# Mutations at a nanobody interface with a Ferroplasma DUF167 protein

Target, a DUF167 domain-containing protein from Ferroplasma sp. (possibly a single domain of it): MANYINVHVHRGKSGISPGKEWYDVYTMEPFENNRANRDIINQLSKYFNIDYRSIEIARGPTSRKKVIKIND

Starting binder, a 120-residue nanobody: QVQLQESGGGLVQPGGSLRLSCAASGSVSIHAIMGWYRQTPGNQRELVATINNLGITKYADSLKGRFTISRENAENTVYLQMNSLKPEDTAIYYCKYRQPLPFNSEATYWGQGTQVTVSS

Structure prediction before any mutation:
């Protein structure tokens, strides 16, 4: 079964601010070479206590507003 | 502050079942990760199972299939169903409540523990 969450990416000190409809995820990593996306996935992995390989960007890989698929 | 109330422990014969519960109250969060750990004398607490706010579970490998963690929707209560109990499952079982906080910080709360004894 898979879960989908909405993420809004911001520039800033690493961290996640949870909300009802989406999560605000902060990263200082550049948006080039998939670095921001890797950091976002790593942060979500720690936040939800899940393996990073269970997390993928389903929509918006180059957008600040993303849909994240979490496989279980 | 969060308070945890554990229940459901006790004495059971090998092969039996028990259901532990842990109710969280106070300043609880819908984002909390809850779980169960257990401890025998002279050893560190070891993971039994966790469940996050999305319902995704994690188990210690040796316990998978015999133990099931579940969480009441809209309630801050988790359960541990323990089946096919063995003497080696004898331990104090602790509820853990972990609340993620902004800037990668967190608050952690532990229950007082409930004894599970598997013996004939």
């Amino acid at each position: 079964m898979a879960n989908y969450i909405n993420v809004h990416v911001h520039r800033g000190k690493s961290g996640i601010s949870p909300g009802k409809e989406w999560y605000d995820v902060y990263t200082m990593e550049p948006f080039e070479n998939n670095r921001a996306n890797r950091d976002i996935i790593n942060q979500l992995s720690k936040y939800f206590n899940i393996d990073y390989r269970s997390i993928e960007i389903a929509r918006g890989p180059t957008s600040r507003k993303k849909v994240i698929k979490i496989n279980d | 502050q969060v308070q945890l109330q554990e229940s459901g422990g006790g004495l059971v014969q090998p092969g039996g079942s028990l259901r532990l519960s842990c109710a969280a109250s106070g300043s609880v969060s819908i984002h909390a990760i809850m779980g169960w750990y257990r401890q025998t004398p002279g050893n560190q607490r070891e993971l039994v199972a966790t469940i996050n706010n999305l319902g995704i579970t994690k188990y210690a490998d040796s316990l998978k299939g015999r133990f099931t963690i579940s969480r009441e929707n809209a309630e801050n209560t988790v359960y541990l169903q323990m089946n096919s109990l063995k003497p080696e499952d004898t331990a104090i079982y602790y509820c853990k409540y972990r609340q993620p906080l902004p800037f990668n910080s967190e608050a952690t709360y532990w229950g007082q523990g409930t004894q599970v004894t598997v013996s004939s």

The site combines helical residues K46, Y47 and F48, the following loop residues N49 and I50, and strand residues including N3, I5, P18 and Y23. The binder initially meets it through CDR1 (H31, I33), CDR2 (T50, N52, N53, L54, I56, K58) and CDR3 (R98, P100). Numbering is sequential along each chain and follows no antibody scheme.

All structures and binding effects here are computed, not measured. Each trial mutates the incumbent, the best binder so far, and is compared with it.

## 1. P100G

If P100G is introduced, binding is predicted to stay about the same. In CDR3, the proline ring rests against target Y47, whereas glycine only grazes Y47 and P18. The ring's contact appears dispensable in this background, and the starting design remains the incumbent.

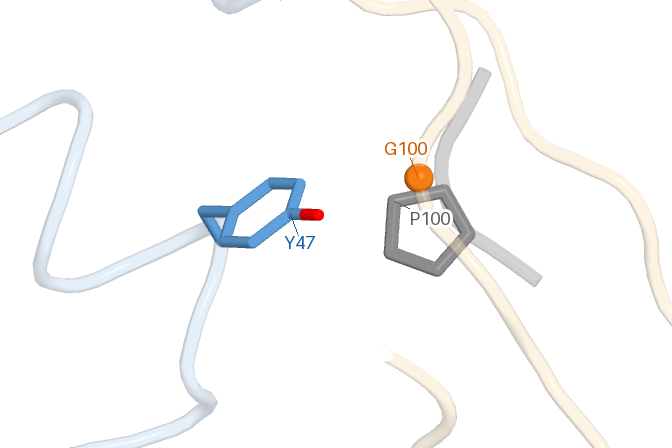
P100G beside target Y47, with the old side chain gray, the new one orange and target residues blue. The close-ups each come from a single predicted structure, whose polar contacts are dashed; only those that persist from model to model count as bonds in the text.

## 2. Q99E + N104G

Q99E + N104G is expected to come out level with the incumbent and is not retained. Neither glutamine nor glutamate at CDR3 position 99 engages the target consistently. Binder N104 brushes target S14, G15, I16 and Q43, and glycine still brushes G15 and I16, so little contact is at stake.

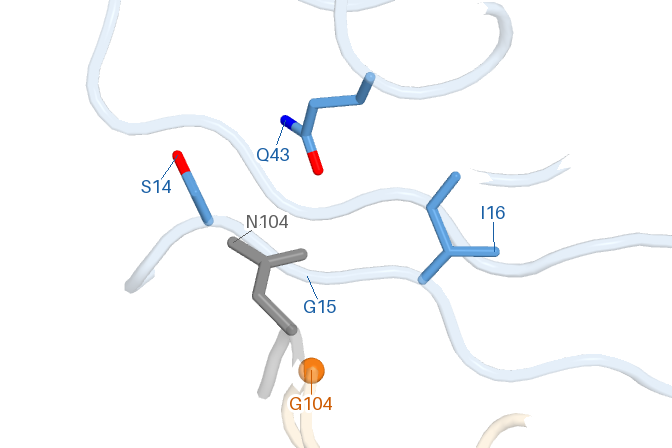
N104G with target S14, G15, I16 and Q43.

## 3. T50S + I56P

When T50S + I56P enters the incumbent, predicted binding declines sharply. In CDR2, T50 hydrogen-bonds to target N49, and I56 lies against target I50 and D72. The variant cannot be placed reliably. Serine keeps a hydroxyl, while proline removes a backbone NH and could distort the loop, but their effects are not separated.

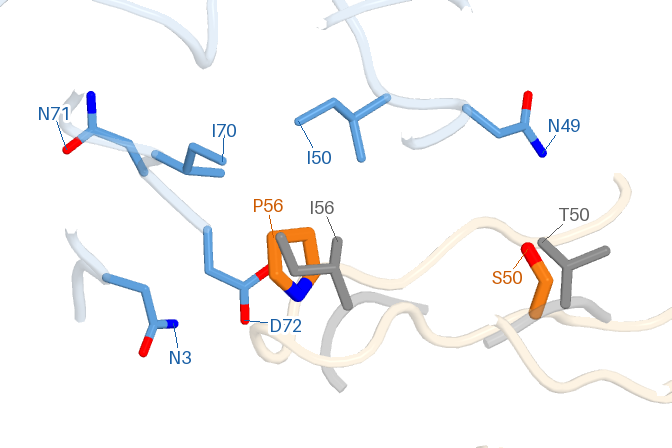
I56P and T50S with target N3, N49, I50, I70, N71 and D72.

## 4. L54V

L54V probably brings a large loss in predicted affinity. This CDR2 leucine nestles among target N3, I5 and F48, and with valine no dependable binding mode emerges. Valine is also hydrophobic, but it is shorter and branches nearer the backbone, so it may fail to fill the space.

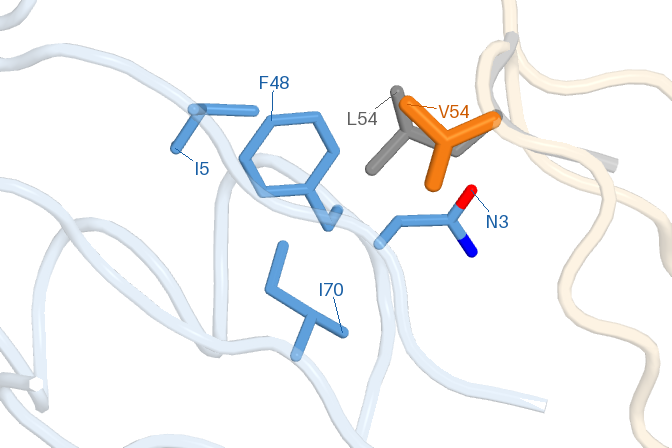
L54V with target N3, I5, F48 and I70.

## 5. K58D

If K58D is introduced, binding is expected to weaken. The CDR2 lysine both lies along target N49 and hydrogen-bonds to it, while the aspartate variant has an uncertain placement. A short, acidic side chain plausibly cannot reproduce lysine's reach or its hydrogen-bond donation.

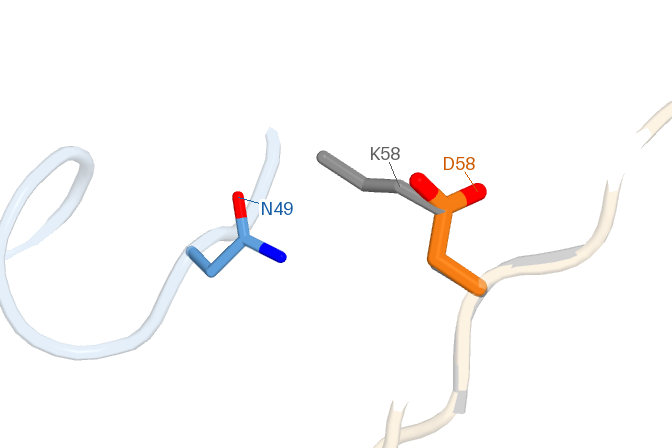
K58D, laid onto the earlier design's pose, with target N49.

## 6. I33G + N53D

In the prediction, I33G + N53D finishes level with the incumbent, which stays in place. Glycine gives up the CDR1 contact with target F48, while aspartate preserves the CDR2 hydrogen bond to target Y23.

Binder N52 loses its bond to the F48 backbone, and P100 leaves target Y47. In possible compensation, binder F103 and N104 form backbone hydrogen bonds with target I16, and F103 meets target Y26.

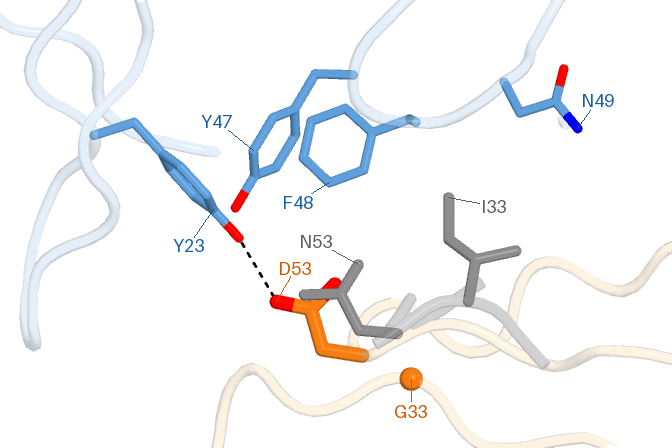
N53D and I33G with target Y23, Y47, F48 and N49.

## 7. T108I

With T108I, predicted binding improves greatly, and the variant becomes the incumbent. Neither threonine nor isoleucine at this CDR3 position makes lasting contact with the target.

Elsewhere, binder I30 meets target K20, and the F103 backbone hydrogen-bonds to the target's I16 backbone and to S17. Binder K58 loses its bond to target N49. The benefit seems indirect, perhaps because the more hydrophobic side chain alters how CDR3 sits.

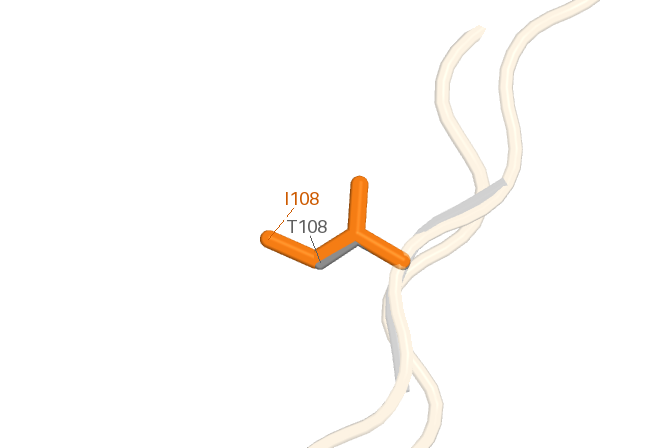
T108I, with the old binder laid onto the new pose and no target residue near enough to draw.

## 8. G55R + T57A

The likely result of G55R + T57A is a gain in predicted affinity, and both mutations are carried forward. Neither original CDR2 residue holds the target. Arginine now skims target D72, a possible charge attraction, while alanine stays uninvolved.

The binder shifts: I33 settles against target F48 and N49, and T50 hydrogen-bonds to N49. Binder I30 leaves target K20, and H31 releases target G19 and Y23. The repositioning may explain the gain, but neither mutation can be credited alone.

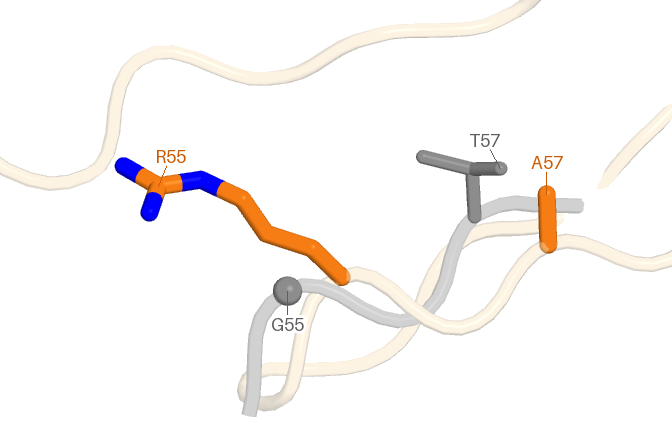
G55R and T57A, with no target residue near enough to draw.

## 9. T50R

If T50R is introduced, binding is predicted to weaken substantially. Arginine hydrogen-bonds to target N49 as threonine does, but binder K58 loses its own bond to N49, and I33 loses contact with F48 and N49. Binder H31 regains target G19 and Y23, and N53 bonds to Y23. The long side chain may crowd its neighbours away from N49.

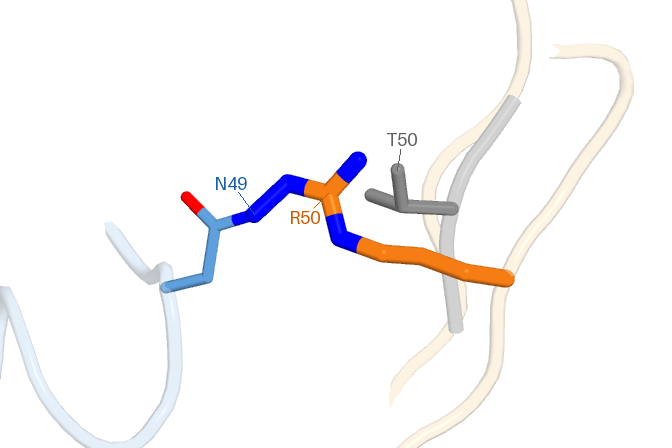
T50R with target N49.

## 10. K58N + N104Y

K58N + N104Y is expected to fall far behind the incumbent. Asparagine at 58 bonds to the target's N49 backbone but lacks lysine's packing. Tyrosine at 104 stays against target G15 but loses the hydrogen bond to Q43.

Binder I33 also leaves target N49, and F103 trades target K13 for Y26. Added bonds from binder H31 and N53 to target G19 and Y23 apparently do not compensate. Either mutation could be responsible.

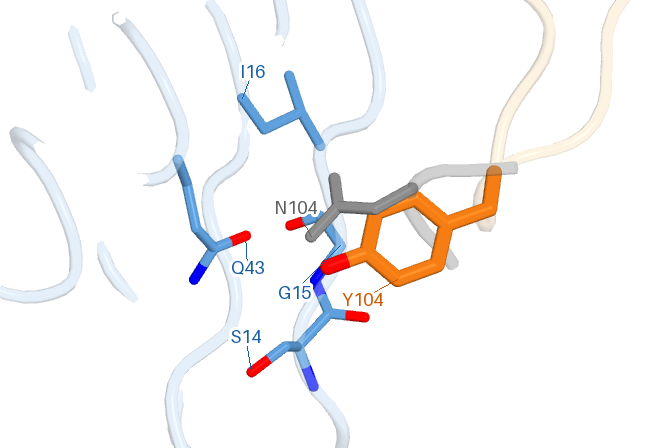
N104Y with target S14, G15, I16 and Q43.

## 11. N53F + I56V

When N53F + I56V is introduced, modelled binding declines. Binder N53 grazes target Y23 and F48, and phenylalanine only grazes Y23, finding little use for its ring. The shorter valine keeps target I50 but loses D72, which may contribute to the decline. Binder H31 gains contact with target Y23 and Y47, while N104 leaves target G15.

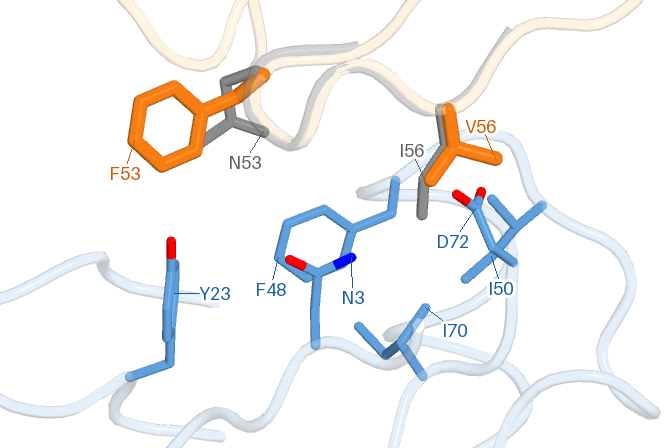
I56V and N53F with target N3, Y23, F48, I50, I70 and D72.

## 12. N53A + S105G

N53A + S105G probably raises predicted affinity, and it becomes the incumbent. Alanine drops asparagine's faint contacts with target Y23 and F48, and CDR3 position 105 stays free of the target.

Binder N52 now presses against target F48, L54 gains target I5, and K58 bonds to the target's N49 backbone. Smaller side chains may let CDR2 seat more closely, although neither mutation is tested alone.

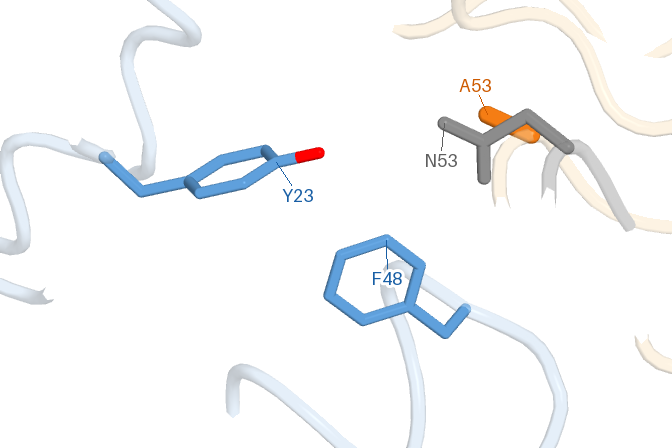
N53A with target Y23 and F48.

## 13. L54K + F103V

If L54K + F103V is introduced, binding is expected to weaken severely. The incumbent sets L54 against target N3, I5 and F48, and F103 against target K13; the variant has no reliable bound arrangement. Lysine would bring charge to a largely hydrophobic patch, and valine removes an aromatic surface, so both could contribute.

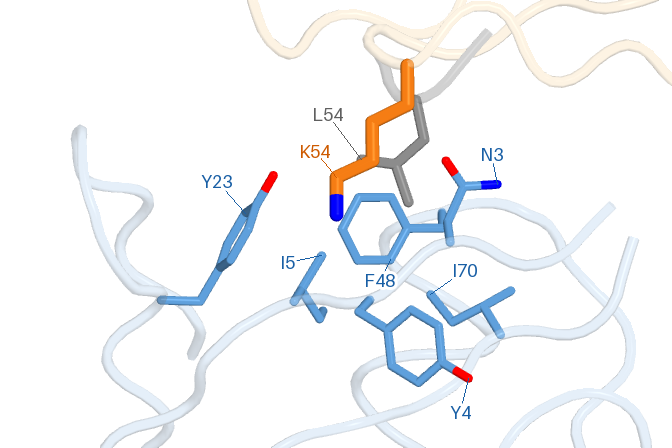
L54K, laid onto the earlier design's pose, with target N3, Y4, I5, Y23, F48 and I70.

## 14. N52F + N104M

Predictions put N52F + N104M well behind the incumbent. Binder N52 touches target F48 and hydrogen-bonds to its backbone, while N104 bonds to target Q43. The variant's position on the target is unresolved. Both mutations replace a small amide with a larger nonpolar group, plausibly sacrificing these bonds.

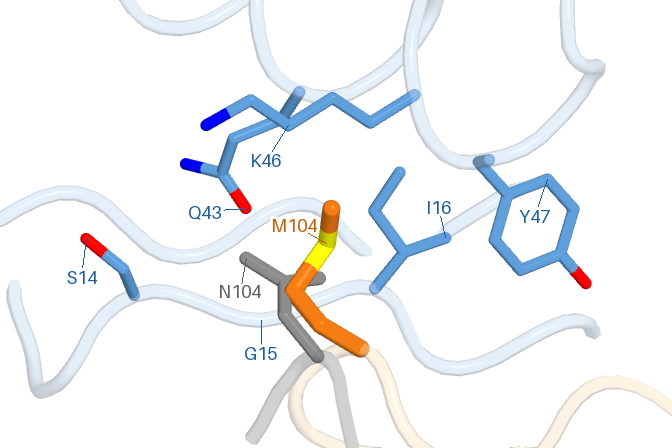
N104M with target S14, G15, I16, Q43, K46 and Y47.

## 15. A53P + P100F

With A53P + P100F, predicted binding drops steeply. Proline at 53 adds only a glancing contact with target F48. Phenylalanine at 100 retains target Y47 and extends to K46, but binder R98 loses its bond to the K46 backbone and N104 its bond to target Q43. Binder I33 also leaves target N49. The added packing seems a poor exchange.

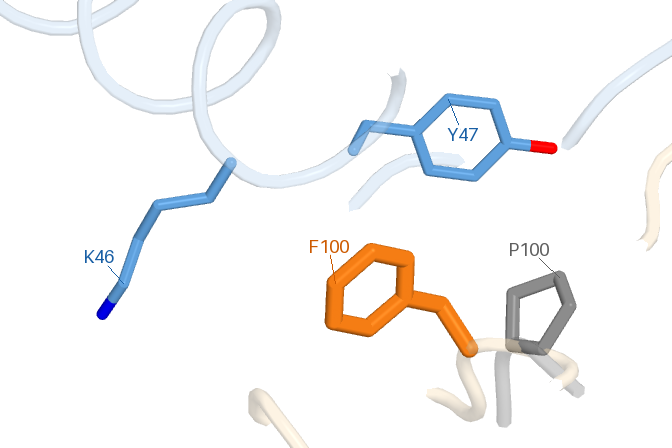
P100F with target K46 and Y47.

## 16. L54N

L54N probably causes a large loss in predicted affinity. Leucine's fit against target N3, I5 and F48 gives way to a complex that cannot be modelled with confidence. Asparagine branches like leucine but is polar, suggesting that this patch needs hydrophobicity as well as shape.

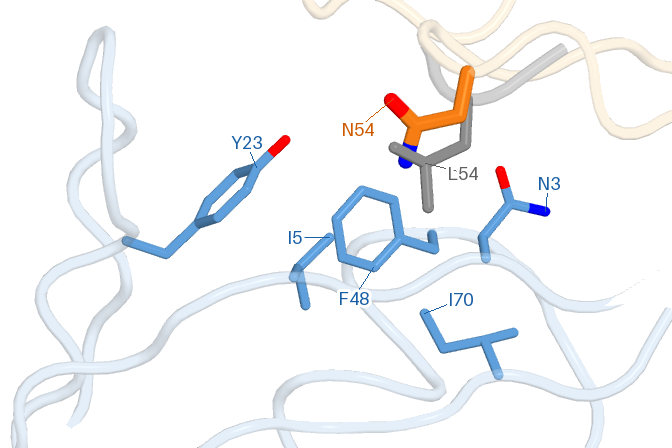
L54N, laid onto the earlier design's pose, with target N3, I5, Y23, F48 and I70.

## 17. L54I + F103T

If L54I + F103T is introduced, binding is predicted to weaken markedly. Isoleucine keeps target N3 and F48 but misses I5. Threonine loses phenylalanine's contact with target K13, and neighbouring binder N104 loses its bond to target Q43. As with valine, early branching may fit poorly at 54, though F103T could also account for the loss.

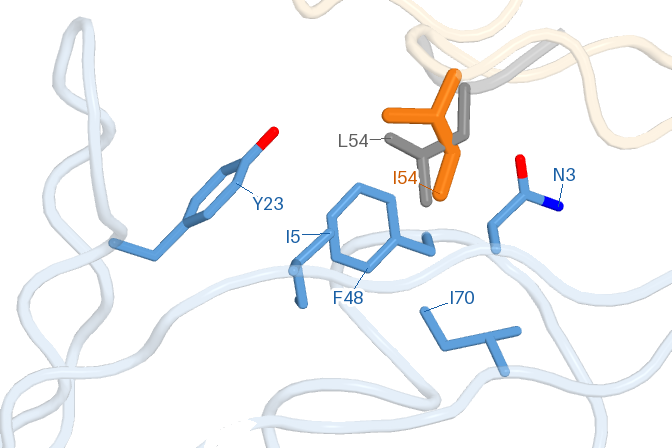
L54I with target N3, I5, Y23, F48 and I70.

## 18. P100F

Tested alone, P100F is expected to land far behind the incumbent. Phenylalanine again touches target K46 as well as Y47, and again the bonds from binder R98 to K46 and N104 to Q43 disappear. The loss in trial 15 therefore does not require A53P. Since glycine was tolerated in the starting design, excess bulk displacing CDR3 is a likely cause.

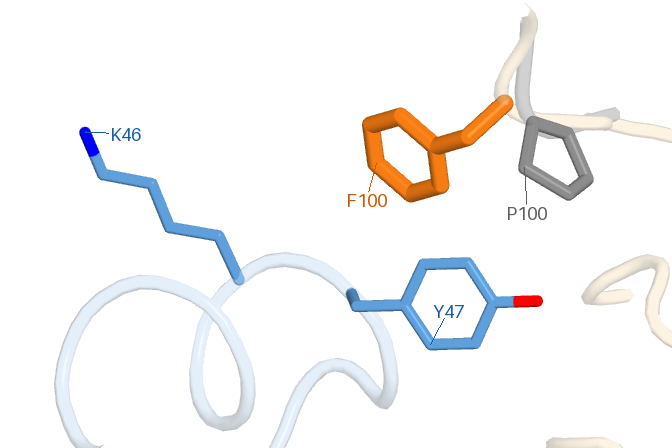
P100F with target K46 and Y47.

## What the target wants from a binder

The best design comes from trial 12 and carries N53A + G55R + T57A + S105G + T108I. Its interface is confidently modelled, and its predicted binding is far better than the starting design's.

Final binder: QVQLQESGGGLVQPGGSLRLSCAASGSVSIHAIMGWYRQTPGNQRELVATINALRIAKYADSLKGRFTISRENAENTVYLQMNSLKPEDTAIYYCKYRQPLPFNGEAIYWGQGTQVTVSS

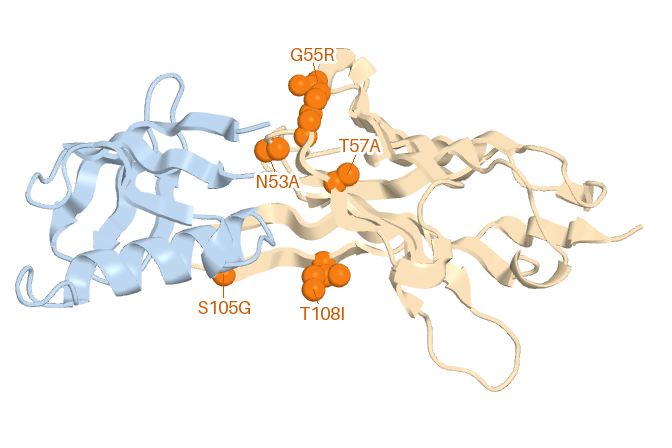
The final complex, with the target pale blue, the binder pale orange and side chains that differ from the start as orange spheres.

The predictions favor a CDR2 that fits closely around target F48 and N49. Leucine at binder position 54 is the clearest preference, filling the patch formed by target N3, I5 and F48. Small polar residues at binder 50 and 52 bond to target N49 and the F48 backbone, and a long lysine at 58 reaches N49. Binder I33 and I56 add hydrophobic packing, and H31 covers target P18.

In CDR3, the models favor R98 bonding to the target's K46 backbone, a compact residue at 100 beside Y47, F103 against K13, and N104 bonding to Q43. Support for the individual roles of binder 52, 56, 103 and 104 is weaker because they change only in pairs.

The predicted gains all come from positions with little or no direct target contact, most clearly isoleucine at 108. The predictions favor exploring such supporting positions while avoiding shorter or polar residues at 54, aspartate at 58, and bulky side chains at 50 or 100.